A single glutamate, set among isoleucines near the end of the target's chain, gives this site its character: one negative charge on an otherwise greasy helical face. The target is a head-tail connector protein from Listeria seeligeri, the kind of protein that helps join a phage's head to its tail. The binder is an antibody Fv, with heavy-chain residues marked H: and light-chain residues marked L:. Every structure and outcome below is computed, with binding judged from the modelled interface; nothing here is measured.

Target sequence: MFSPDNAEDFELTKKSLRIDTDDDDDLLKKLMSAAIYTLIGKIGTDKTFYDGDAKDEFDTSVMFLTDHLYRTRSATIEGTTVTEIPLSVQTFVLALKADYKVYILKKEAEIIGG

Starting design, the first reference: VH: QVQLQESGPGLVAPSQSLSITCTVSGFSLTSSTVNWVRQPPGKGLEWLGMIGNKDKKFYNSALKSRLSISKDNSKSQVFLKMNSLHTDDTARYYCARGEGFLMLYWGQGTTVTVSS VL: DIVLTQSPASLSASVGETVTITCRASGNIDVRLAWYQQKQGKSPQLLVYYADDLLDGVPSRFSGSGSGTQYSLKINSLQPDDFGSYYCQHTFPPGTFGGGTKLEIK

In silico complex, binder last:
């Protein structure tokens, strides 16, 4: 899954925000973690979902929400609740929620034998 | 045309066993799940268990030692058995057809009173 | 096992009002939540599944929402037919119901 602890994922996020220094790396990693946590809470918690067909939409949403948090620098993001997200991210979240329900339906059918 | 109808004993003494039959029509037990739910008088719904279309069974963990669910596909019947009855087992008992644990079609329920 | 806590246990409201009923899970249930309506003397009826999917034929004034451990059923512009009891259900083993919410006419 997309992560600030993966160097390629973090560098891609920095490039998407057009940040070419390391000065804010600690802050950016925290904001990226907060964005991931927020999005998973809105979509679904099975992390395997985000490594499949949903990967590009999820990764884009993370980068876009991280950019939003960085530019606005909300007073506190501890507790990882973001009460307002950009309309473009909301559109991705709605699509990902629909796909997630299909994903969990398939997994549940395997468990109950039917 | 999906229909479920519960048939039970009405009155049962404590320590005895309860047997309820759910007779279904308008669908096949080989393609749907059936759940059992009870409701004590004036109280909420309590899920009892489920039998899948391929006979996999799930039970309420608090009642599991006393419950048994089975079915006969050829007779379109699902059976609930509960052993070692208490007066607290007095309730209306429902069977319901659905998708997994979702219950789309419900029977009318049958009242069982456990009284000495 | 997952425990579902519904609130309020009872609620009085007038026709035309908007009400919200909540269901809190003791652990993450990942949108595996359904809502049922039961009118007095009747069998329960499914309204909402997967937290926010409305069953065909249910009026659009009903809406579900939530994720993780927190879920809600909202009823806009209450009608006389909406009074009764409401139950949330975890739609995964063990299939647990919440304690119910009785919605009464004020």
């Amino acid at each position: 899954m997309f992560s600030p602890d993966n160097a390629e994922d973090f560098e891609l996020t920095k490039k998407s925000l057009r940040i070419d220094t390391d000065d804010d790396d600690d802050l950016l990693k925290k904001l990226m973690s907060a964005a991931i946590y927020t999005l998973i809470g809105k979509i679904g918690t099975d992390k395997t979902f985000y490594d499949g067909d949903a990967k590009d939409e999820f990764d884009t949403s993370v980068m876009f929400l991280t950019d939003h948090l960085y530019r606005t620098r909300s007073a506190t993001i501890e507790g990882t609740t973001v009460t307002e997200i950009p309309l473009s991210v909301q559109t991705f979240v709605l699509a990902l929620k629909a796909d997630y329900k299909v994903y969990i339906l398939k997994k549940e059918a395997e468990i109950i034998g039917g | 045309q999906v229909q479920l109808q519960e048939s039970g004993p009405g009155l049962v003494a404590p320590s005895q066993s309860l047997s309820i039959t759910c007779t279904v029509s308008g669908f096949s037990l080989t393609s749907s799940t059936v759940n059992w739910v009870r409701q004590p008088p004036g109280k909420g719904l309590e899920w009892l268990g489920m039998i899948g279309n391929k006979d996999k069974k799930f039970y309420n963990s608090a009642l599991k030692s006393r419950l048994s669910i089975s079915k006969d596909n050829s007779k379109s019947q699902v059976f609930l058995k509960m052993n070692s009855l208490h007066t607290d087992d007095t309730a209306r008992y429902y069977c319901a057809r659905g998708e997994g644990f979702l219950m789309l079609y419900w029977g009318q329920g049958t009242t069982v009173t456990v009284s000495s | 096992d997952i425990v579902l806590t519904q609130s309020p246990a009872s609620l009085s409201a007038s026709v035309g009002e908007t009400v919200t009923i909540t269901c809190r899970a003791s652990g993450n249930i990942d949108v595996r939540l359904a809502w049922y309506q039961q009118k007095q003397g009747k069998s329960p009826q499914l309204l909402v599944y997967y937290a926010d999917d409305l069953l065909d034929g249910v009026p659009s004034r009903f809406s579900g929402s939530g994720s993780g451990t927190q879920y809600s059923l909202k009823i806009n512009s209450l009608q006389p037919d909406d009074f009764g009891s409401y139950y949330c259900q975890h739609t995964f083993p063990p299939g647990t119901f919440g304690g119910g919410t009785k919605l009464e006419i004020k």

Numbering runs sequentially along each chain as shown, not by an antibody scheme. The glutamate is target E108. Around it lie target I104, L105, I111 and I112, with K97, Y100 and K101 further along the helical surface and a loop at G44, T45 and D46. In the starting model, H:M50, H:F58 and H:F101 pack on I112, while H:K56 hydrogen-bonds to the backbone of I111. On the light chain, L:D30 bonds with T45 and Y100, L:N28 bonds with T45, L:R32 forms a salt bridge with E108, and L:Y50 packs on K101, I104 and L105. L:D52 pairs with K97 and K101, L:D53 pairs with K101, L:S67 bonds to the backbone of G41, and L:F92 packs on E108 and I111.

Trial 1 takes two light-chain mutations, L:V31->I in CDR-L1 and L:L55->A in CDR-L2. V31 only grazes target I104, and L55 has no steady contact. What is modelled here appears to enhance binding to the target by a large margin, so both mutations enter the reference. I31 now packs on Y100, K101 and I104, while A55 still touches nothing steadily. L:D30 also gains a hydrogen bond to the T45 side chain and packing against it. Isoleucine is one carbon larger than valine, which probably helps it cover this greasy patch, though the pair is not tested apart.

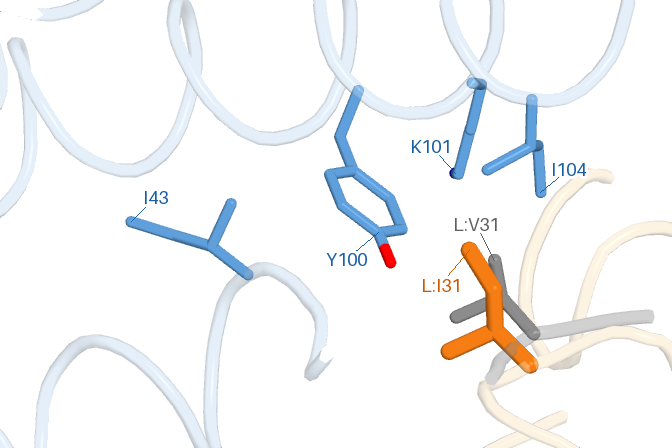
Close-up of L:V31->I with target I43, Y100, K101 and I104; the old side chain is gray, the new one orange and the target's residues blue. Only one of the repeated predictions is pictured each time, with dashes for its possible hydrogen bonds; a bond that most other predictions lack is treated as absent in the text.

Trial 2 stays in CDR-L1 with L:N28->V and L:D30->E. N28 hydrogen-bonds to target T45. D30 packs on G44, T45 and Y100, and bonds to the T45 backbone and to the side chains of T45 and Y100. The double mutant vs. the reference, predicted binding: a large advantage to the reference, which stays. The model no longer places the complex with confidence, so no new contacts can be read. Valine's side chain cannot hydrogen-bond and glutamate is longer than aspartate; either change could upset this polar corner.

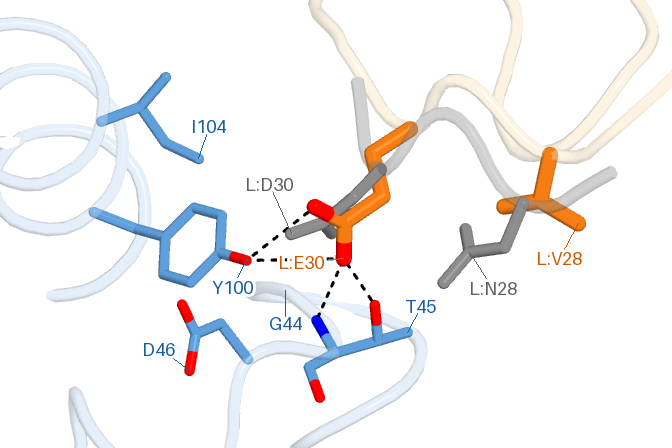
Close-up of L:D30->E and L:N28->V with target G44, T45, D46, Y100 and I104.

Trial 3 combines H:M50->L, H:K54->R and H:F58->W in CDR-H2 with L:R32->L in CDR-L1. M50 and F58 pack on target I112, K54 grazes G113, and R32 packs on I104 and E108 with a salt bridge to E108. Following these four mutations, the binder is predicted to bind the target more weakly, and the reference stays. L50 only brushes I112, and W58 packs on I111 instead. R54 gains packing on G113 and a hydrogen bond to the backbone of G114. L32 keeps I104 but loses E108, L:I31 loses I104, and L:F92 loses E108. The contacts do not show which change matters most.

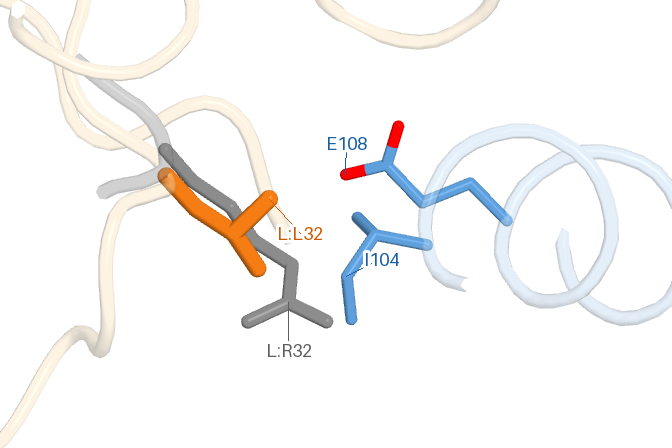
Close-up of L:R32->L with target I104 and E108.

Trial 4 pairs H:F101->L in CDR-H3 with L:D30->Y. F101 packs on target I112, and D30 holds its network with G44, T45 and Y100. Given these mutations, the model expects binding that is greatly diminished; the reference stays. L101 merely skims E108 and I112. Y30 packs on T45 and D46, but D30's hydrogen bonds are gone, as is the one from L:S67 to the backbone of G41. L:P93 gains packing on I112. Tyrosine replaces a short acid with a bulky ring, a likely poor swap here, though the smaller L101 may share the blame.

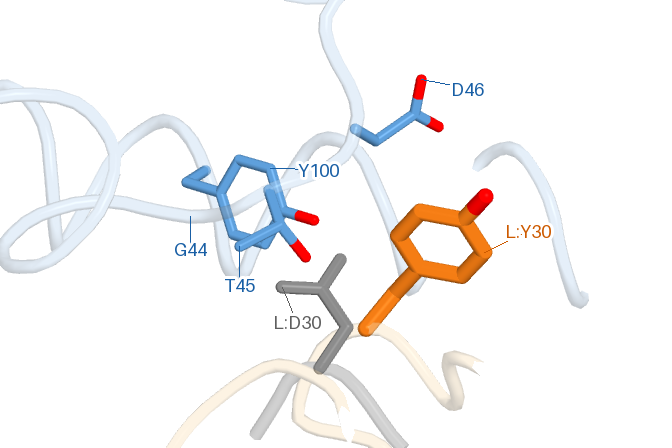
Close-up of L:D30->Y with target G44, T45, D46 and Y100.

Trial 5 brings L:D30->Y back, this time with H:G100->I in CDR-H3. G100 just brushes target I112, and D30 has the same bonds to T45 and Y100 as before. When the two are introduced into the reference, predicted binding is severely weakened, and the reference stays. No reliable placement emerges, so there are no contacts to compare. D30->Y is common to this trial and the last, which makes it a natural suspect, but G100->I cannot be cleared.

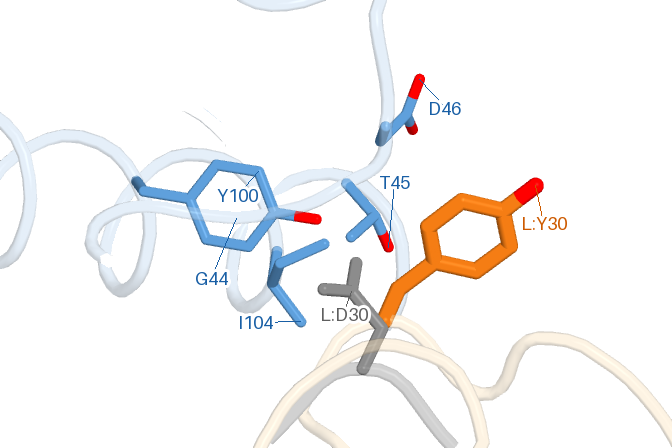
Close-up of L:D30->Y with target G44, T45, D46, Y100 and I104.

Trial 6 makes H:L102->V in CDR-H3 and L:R32->Y in CDR-L1. L102 has no steady target contact; R32 packs on target I104 and E108 and forms the salt bridge with E108. Once this variant is adopted, the binder is predicted to bind the target about as before, and the reference stays. V102 remains out of contact. Y32 still packs on I104 and E108 without the salt bridge, while L:I31 loses K101 and L:F92 loses E108. The tyrosine ring perhaps makes up in packing for what it lacks in charge.

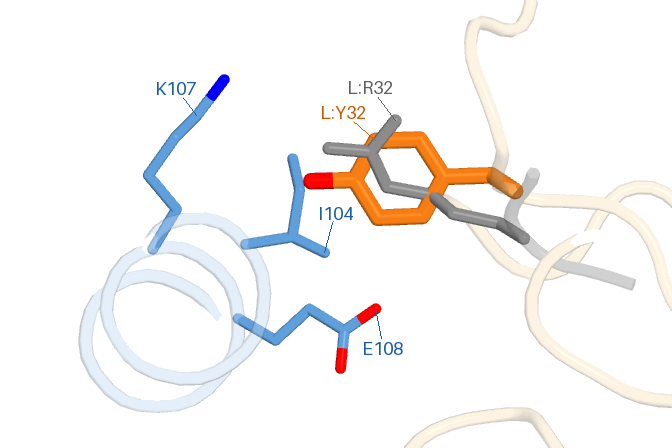
Close-up of L:R32->Y with target I104, K107 and E108.

Trial 7 joins H:F58->V in CDR-H2 to L:D30->S. F58 packs on target I112, and D30 again supplies the bonds to T45 and Y100. What is modelled in this case appears to impair binding to the target badly; the reference stays. The complex has no trustworthy pose, so the new side chains cannot be assigned contacts. Serine is short and polar but carries no charge, and valine lacks phenylalanine's ring; the trial cannot separate the two losses.

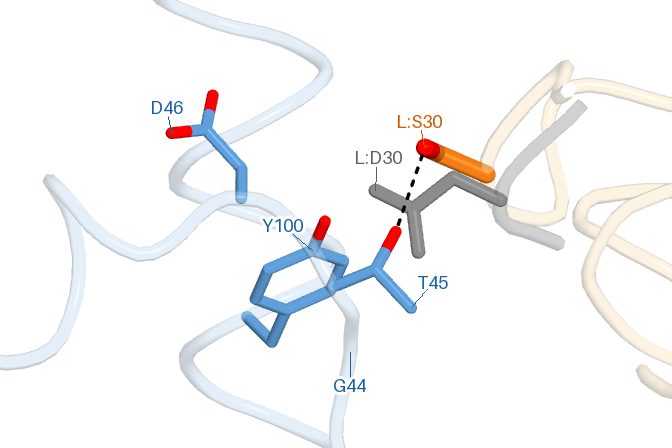
Close-up of L:D30->S with target G44, T45, D46 and Y100.

Trial 8 changes two CDR-H3 residues, H:G100->L and H:L102->T. G100 only grazes target I112, and L102 has no steady contact. The variant vs. the reference, predicted binding: a plain advantage to the variant, and both mutations are carried forward. L100 now packs on L105, E108, A109 and I112, while T102 stays out of contact. Glycine has no side chain to offer, so the likely gain is leucine's greasy bulk on this helical face.

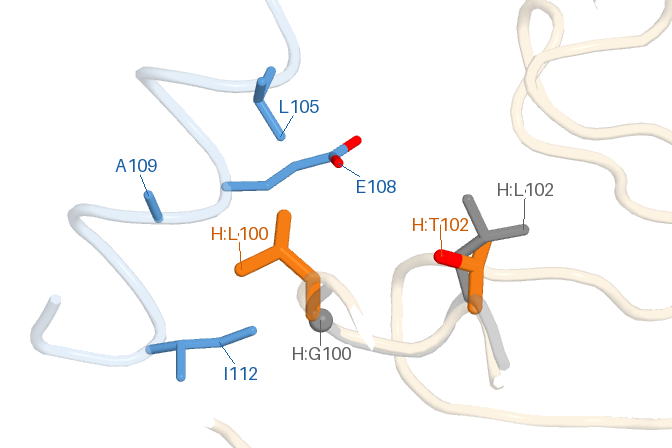
Close-up of H:G100->L and H:L102->T with target L105, E108, A109 and I112.

Trial 9 tests H:N53->H in CDR-H2 and L:P93->D in CDR-L3. N53 lightly touches target G113 and G114, and P93 has no steady contact. Following these mutations, the binder is predicted to bind the target about as strongly as before, so the reference stays. H53 makes only light contact with I112 and G113, and D93 makes none. L:R32 gains packing on E108. Neither new side chain finds a real foothold, which probably explains the small effect.

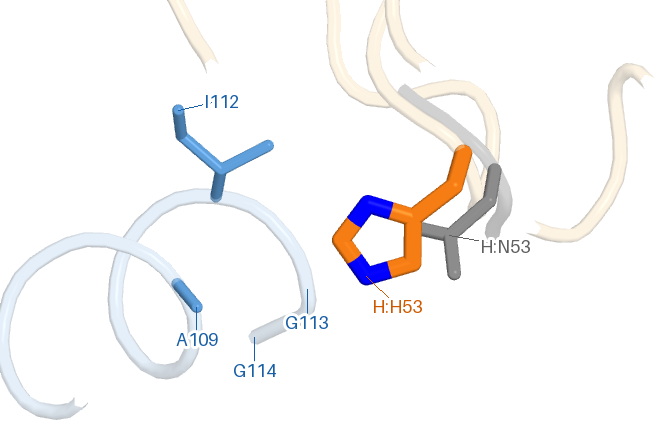
Close-up of H:N53->H with target A109, I112, G113 and G114.

Trial 10 turns to CDR-H2 with H:G52->K and H:K56->Q. G52 grazes target I112; K56 packs on I112 and hydrogen-bonds to the backbone of I111. Given this pair, the model expects diminished binding, and the reference stays. K52 packs on I112 and bonds to its backbone, but Q56 only brushes I112 and the I111 bond is lost. H:F101 and L:R32 gain packing on E108, and L:F92 gains I112. Meanwhile H:L100 gives up E108, A109 and I112, and that lost greasy contact may outweigh the gains.

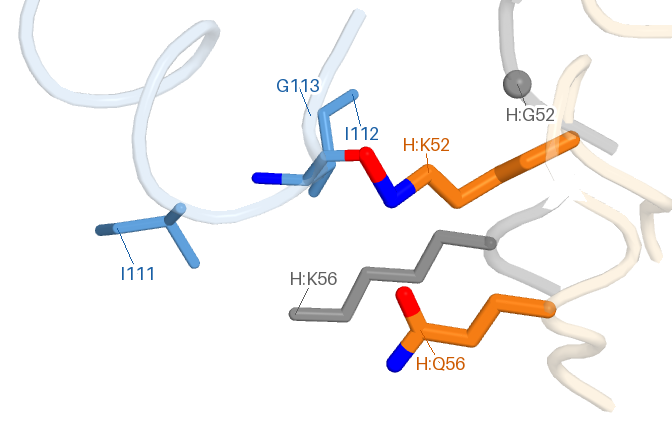
Close-up of H:G52->K and H:K56->Q with target I111, I112 and G113.

Trial 11 gathers H:M103->I in CDR-H3, L:R32->S in CDR-L1, and L:F92->S and L:G95->S in CDR-L3. R32 packs on target I104 and has the salt bridge with E108; F92 packs on E108 and I111; M103 and G95 have no steady contact. When all four are introduced into the reference, predicted binding is plainly improved, and all four are kept. None of the new residues has a steady target contact. Instead H:F101 packs on E108 and hydrogen-bonds to it through its own backbone, and H:T33 packs on I112. H:F58 now packs on I111 rather than I112, and L:D30 loses G44. The small serines possibly leave E108 more open to the heavy chain.

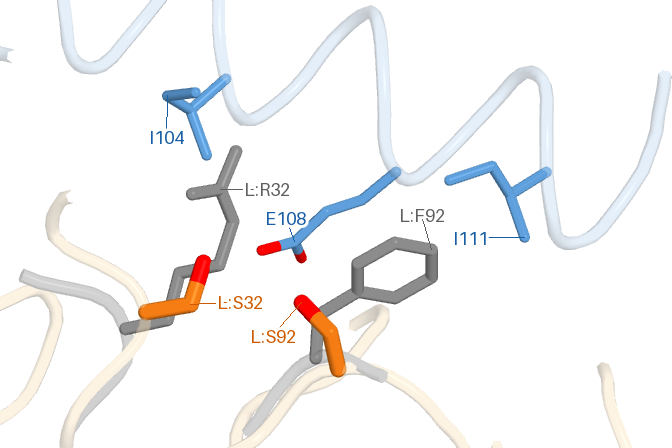
Close-up of L:R32->S and L:F92->S with target I104, E108 and I111.

Trial 12 makes H:F58->H, H:F101->Y, L:D30->P and L:I31->Y together. F58 packs on target I111. F101 packs on E108, I111 and I112 and has the backbone bond to E108. D30 bonds with T45 and Y100, and I31 packs on Y100, K101 and I104. Once this variant is adopted, the binder is predicted to bind the target far more loosely; the reference stays. The model settles on no dependable arrangement. Proline's side chain cannot replace aspartate's hydrogen bonds, a probable part of the loss, but four changes at once leave the shares unknown.

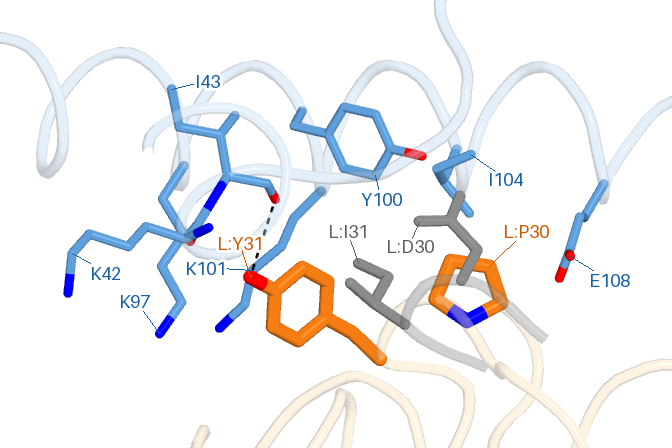
Close-up of L:I31->Y and L:D30->P with target K42, I43, K97, Y100, K101, I104 and E108.

Trial 13 sets glycine at two packing positions, H:L100->G and L:I31->G. L100 packs on target L105, E108, A109 and I112; I31 packs on Y100, K101 and I104. What is modelled here appears to impair binding to the target greatly, and the reference stays. G100 barely reaches I112, and G31 has no steady contact. H:F101 loses its packing and backbone bond at E108, and H:T33 loses I112. New packing by H:K56 on I111, H:F58 on I112 and L:D30 on G44 does not compensate. The likely reason is the removal of two greasy side chains, in shares that cannot be split.

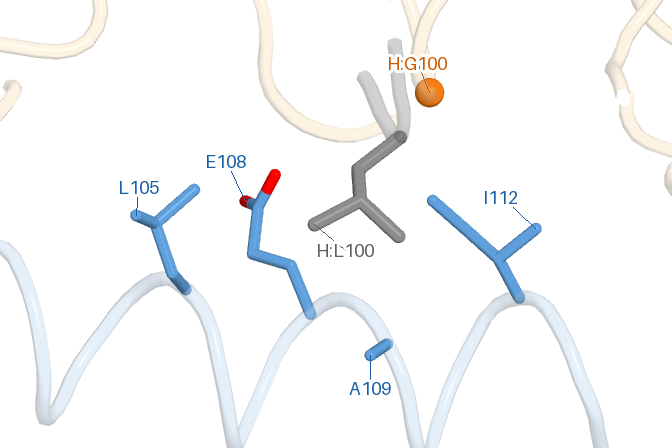
Close-up of H:L100->G with target L105, E108, A109 and I112.

Trial 14 returns to CDR-H2 with H:K56->Q and H:F58->L. K56 hydrogen-bonds to the backbone of target I111, and F58 packs on I111. The variant vs. the reference, predicted binding: a plain advantage to the reference, which stays. Q56 packs on I112 and bonds to its backbone, but L58 only skims I112. H:T33 loses I112, and H:F101 loses its backbone bond to E108. Leucine lacks phenylalanine's broad ring, which may be why contact thins out.

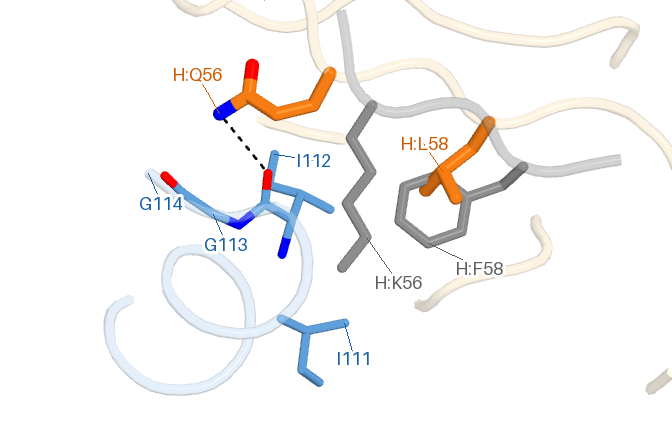
Close-up of H:K56->Q and H:F58->L with target I111, I112, G113 and G114.

Trial 15 combines H:G52->F in CDR-H2 with L:Y50->R in CDR-L2. G52 grazes target I112; Y50 packs on K101, I104, L105 and E108 and hydrogen-bonds to E108. Following these mutations, the binder is predicted to bind the target much more weakly, and the reference stays. The pose is too uncertain to yield contacts. Arginine would bring a positive charge close to K101, a plausible source of repulsion, but the bulky F52 may contribute too.

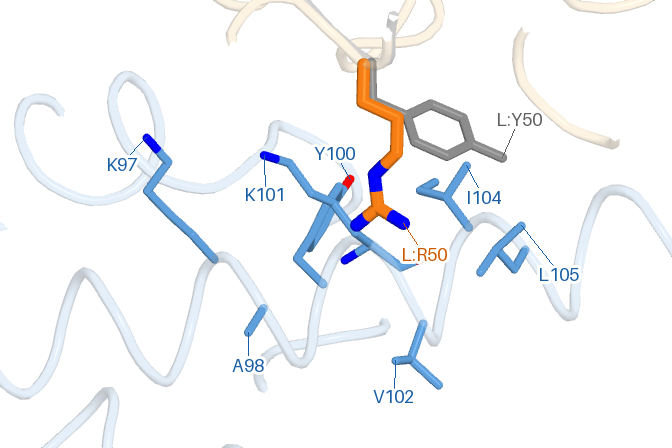
Close-up of L:Y50->R, with the variant laid onto the earlier design's pose, and target K97, A98, Y100, K101, V102, I104 and L105.

Trial 16 makes H:F58->R, H:F101->I, L:N28->R and L:Y50->Q. F58 packs on target I111; F101 packs on E108, I111 and I112 and has its backbone bond to E108; N28 bonds to T45; Y50 covers K101, I104, L105 and E108 and bonds to E108. Given these four, the model expects binding that is heavily diminished, and the reference stays. R58 bonds to the backbone of I111, I101 keeps only I112, R28 just touches T45, and Q50 holds only K101, including its backbone. L:S32 and L:S92 gain bonds to E108, and L:P93 packs on I112, but H:T33 loses I112 and L:S67 loses G41. Three aromatic rings disappear together, and the new polar contacts probably cannot replace their packing.

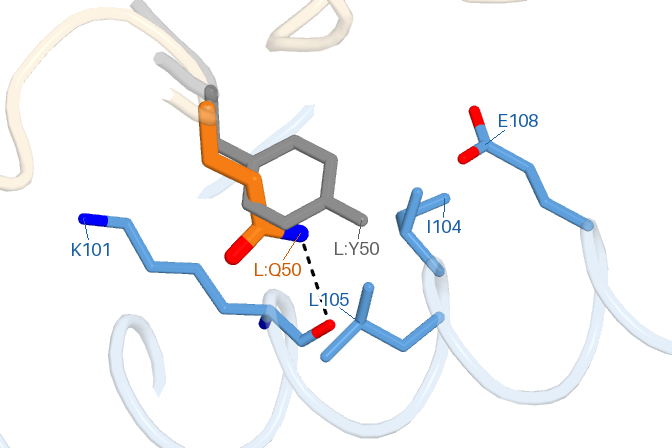
Close-up of L:Y50->Q with target K101, I104, L105 and E108.

Trial 17 alters neighbours in CDR-H3, H:L100->T and H:F101->M. L100 packs on target L105, E108, A109 and I112; F101 packs on E108, I111 and I112 and has its backbone bond to E108. When the pair is introduced into the reference, predicted binding is left essentially unchanged, and the reference stays. T100 packs on the same four residues and adds a hydrogen bond to E108. M101 keeps its packing but not the backbone bond. H:F58 gains I112, and L:Y50 loses L105. The patch remains covered, which likely accounts for the tie.

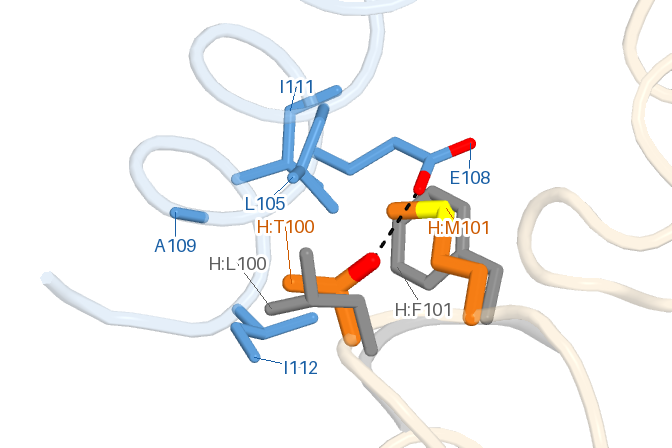
Close-up of H:L100->T and H:F101->M with target L105, E108, A109, I111 and I112.

The best design overall is therefore the reference set in trial 11. It carries H:G100->L, H:L102->T, H:M103->I, L:V31->I, L:R32->S, L:L55->A, L:F92->S and L:G95->S, and its predicted binding is far better than the start's.

Final design: VH: QVQLQESGPGLVAPSQSLSITCTVSGFSLTSSTVNWVRQPPGKGLEWLGMIGNKDKKFYNSALKSRLSISKDNSKSQVFLKMNSLHTDDTARYYCARGELFTILYWGQGTTVTVSS VL: DIVLTQSPASLSASVGETVTITCRASGNIDISLAWYQQKQGKSPQLLVYYADDLADGVPSRFSGSGSGTQYSLKINSLQPDDFGSYYCQHTSPPSTFGGGTKLEIK

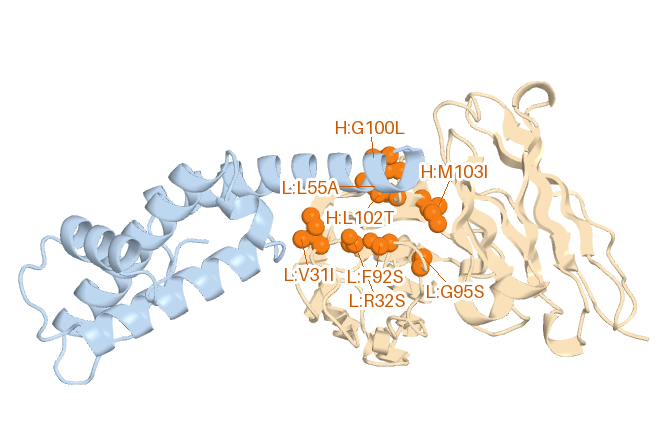
The whole final complex, with the target pale blue, the binder pale orange and the side chains that differ from the start shown as orange spheres.

What the predictions favor is a greasy heavy-chain surface beside a precise, mostly polar light-chain edge. On the heavy chain, position 100 does best with a side chain that covers target L105, E108, A109 and I112: leucine serves, and threonine holds level alongside F101->M. Position 101 favors phenylalanine, with methionine tolerated in that same pair. F58 is worth keeping against I111 and I112, since all five replacements sit in losing combinations, as is K56, whose change to glutamine appears in two. Lysine and phenylalanine at position 52 also appear only in losing sets, so bulk there is a risk.

On the light chain, D30 is the clearest position to leave alone: glutamate, tyrosine, serine and proline all coincide with large predicted losses, though never tested singly. Its short acid suits T45 and Y100. N28 beside it is best kept for its bond to T45. Position 31 favors isoleucine over Y100, K101 and I104, and Y50 favors an aromatic ring that can also bond to E108. D52 and D53 match the positive charges of K97 and K101, but no trial tests them. Position 32 is more forgiving: tyrosine holds level and serine sits in an improved set, so a salt bridge to E108 seems dispensable when other residues cover that glutamate. The main things to avoid are disturbing the D30 corner, stripping side chains from the greasy patch, and trading aromatic packing for scattered polar contacts.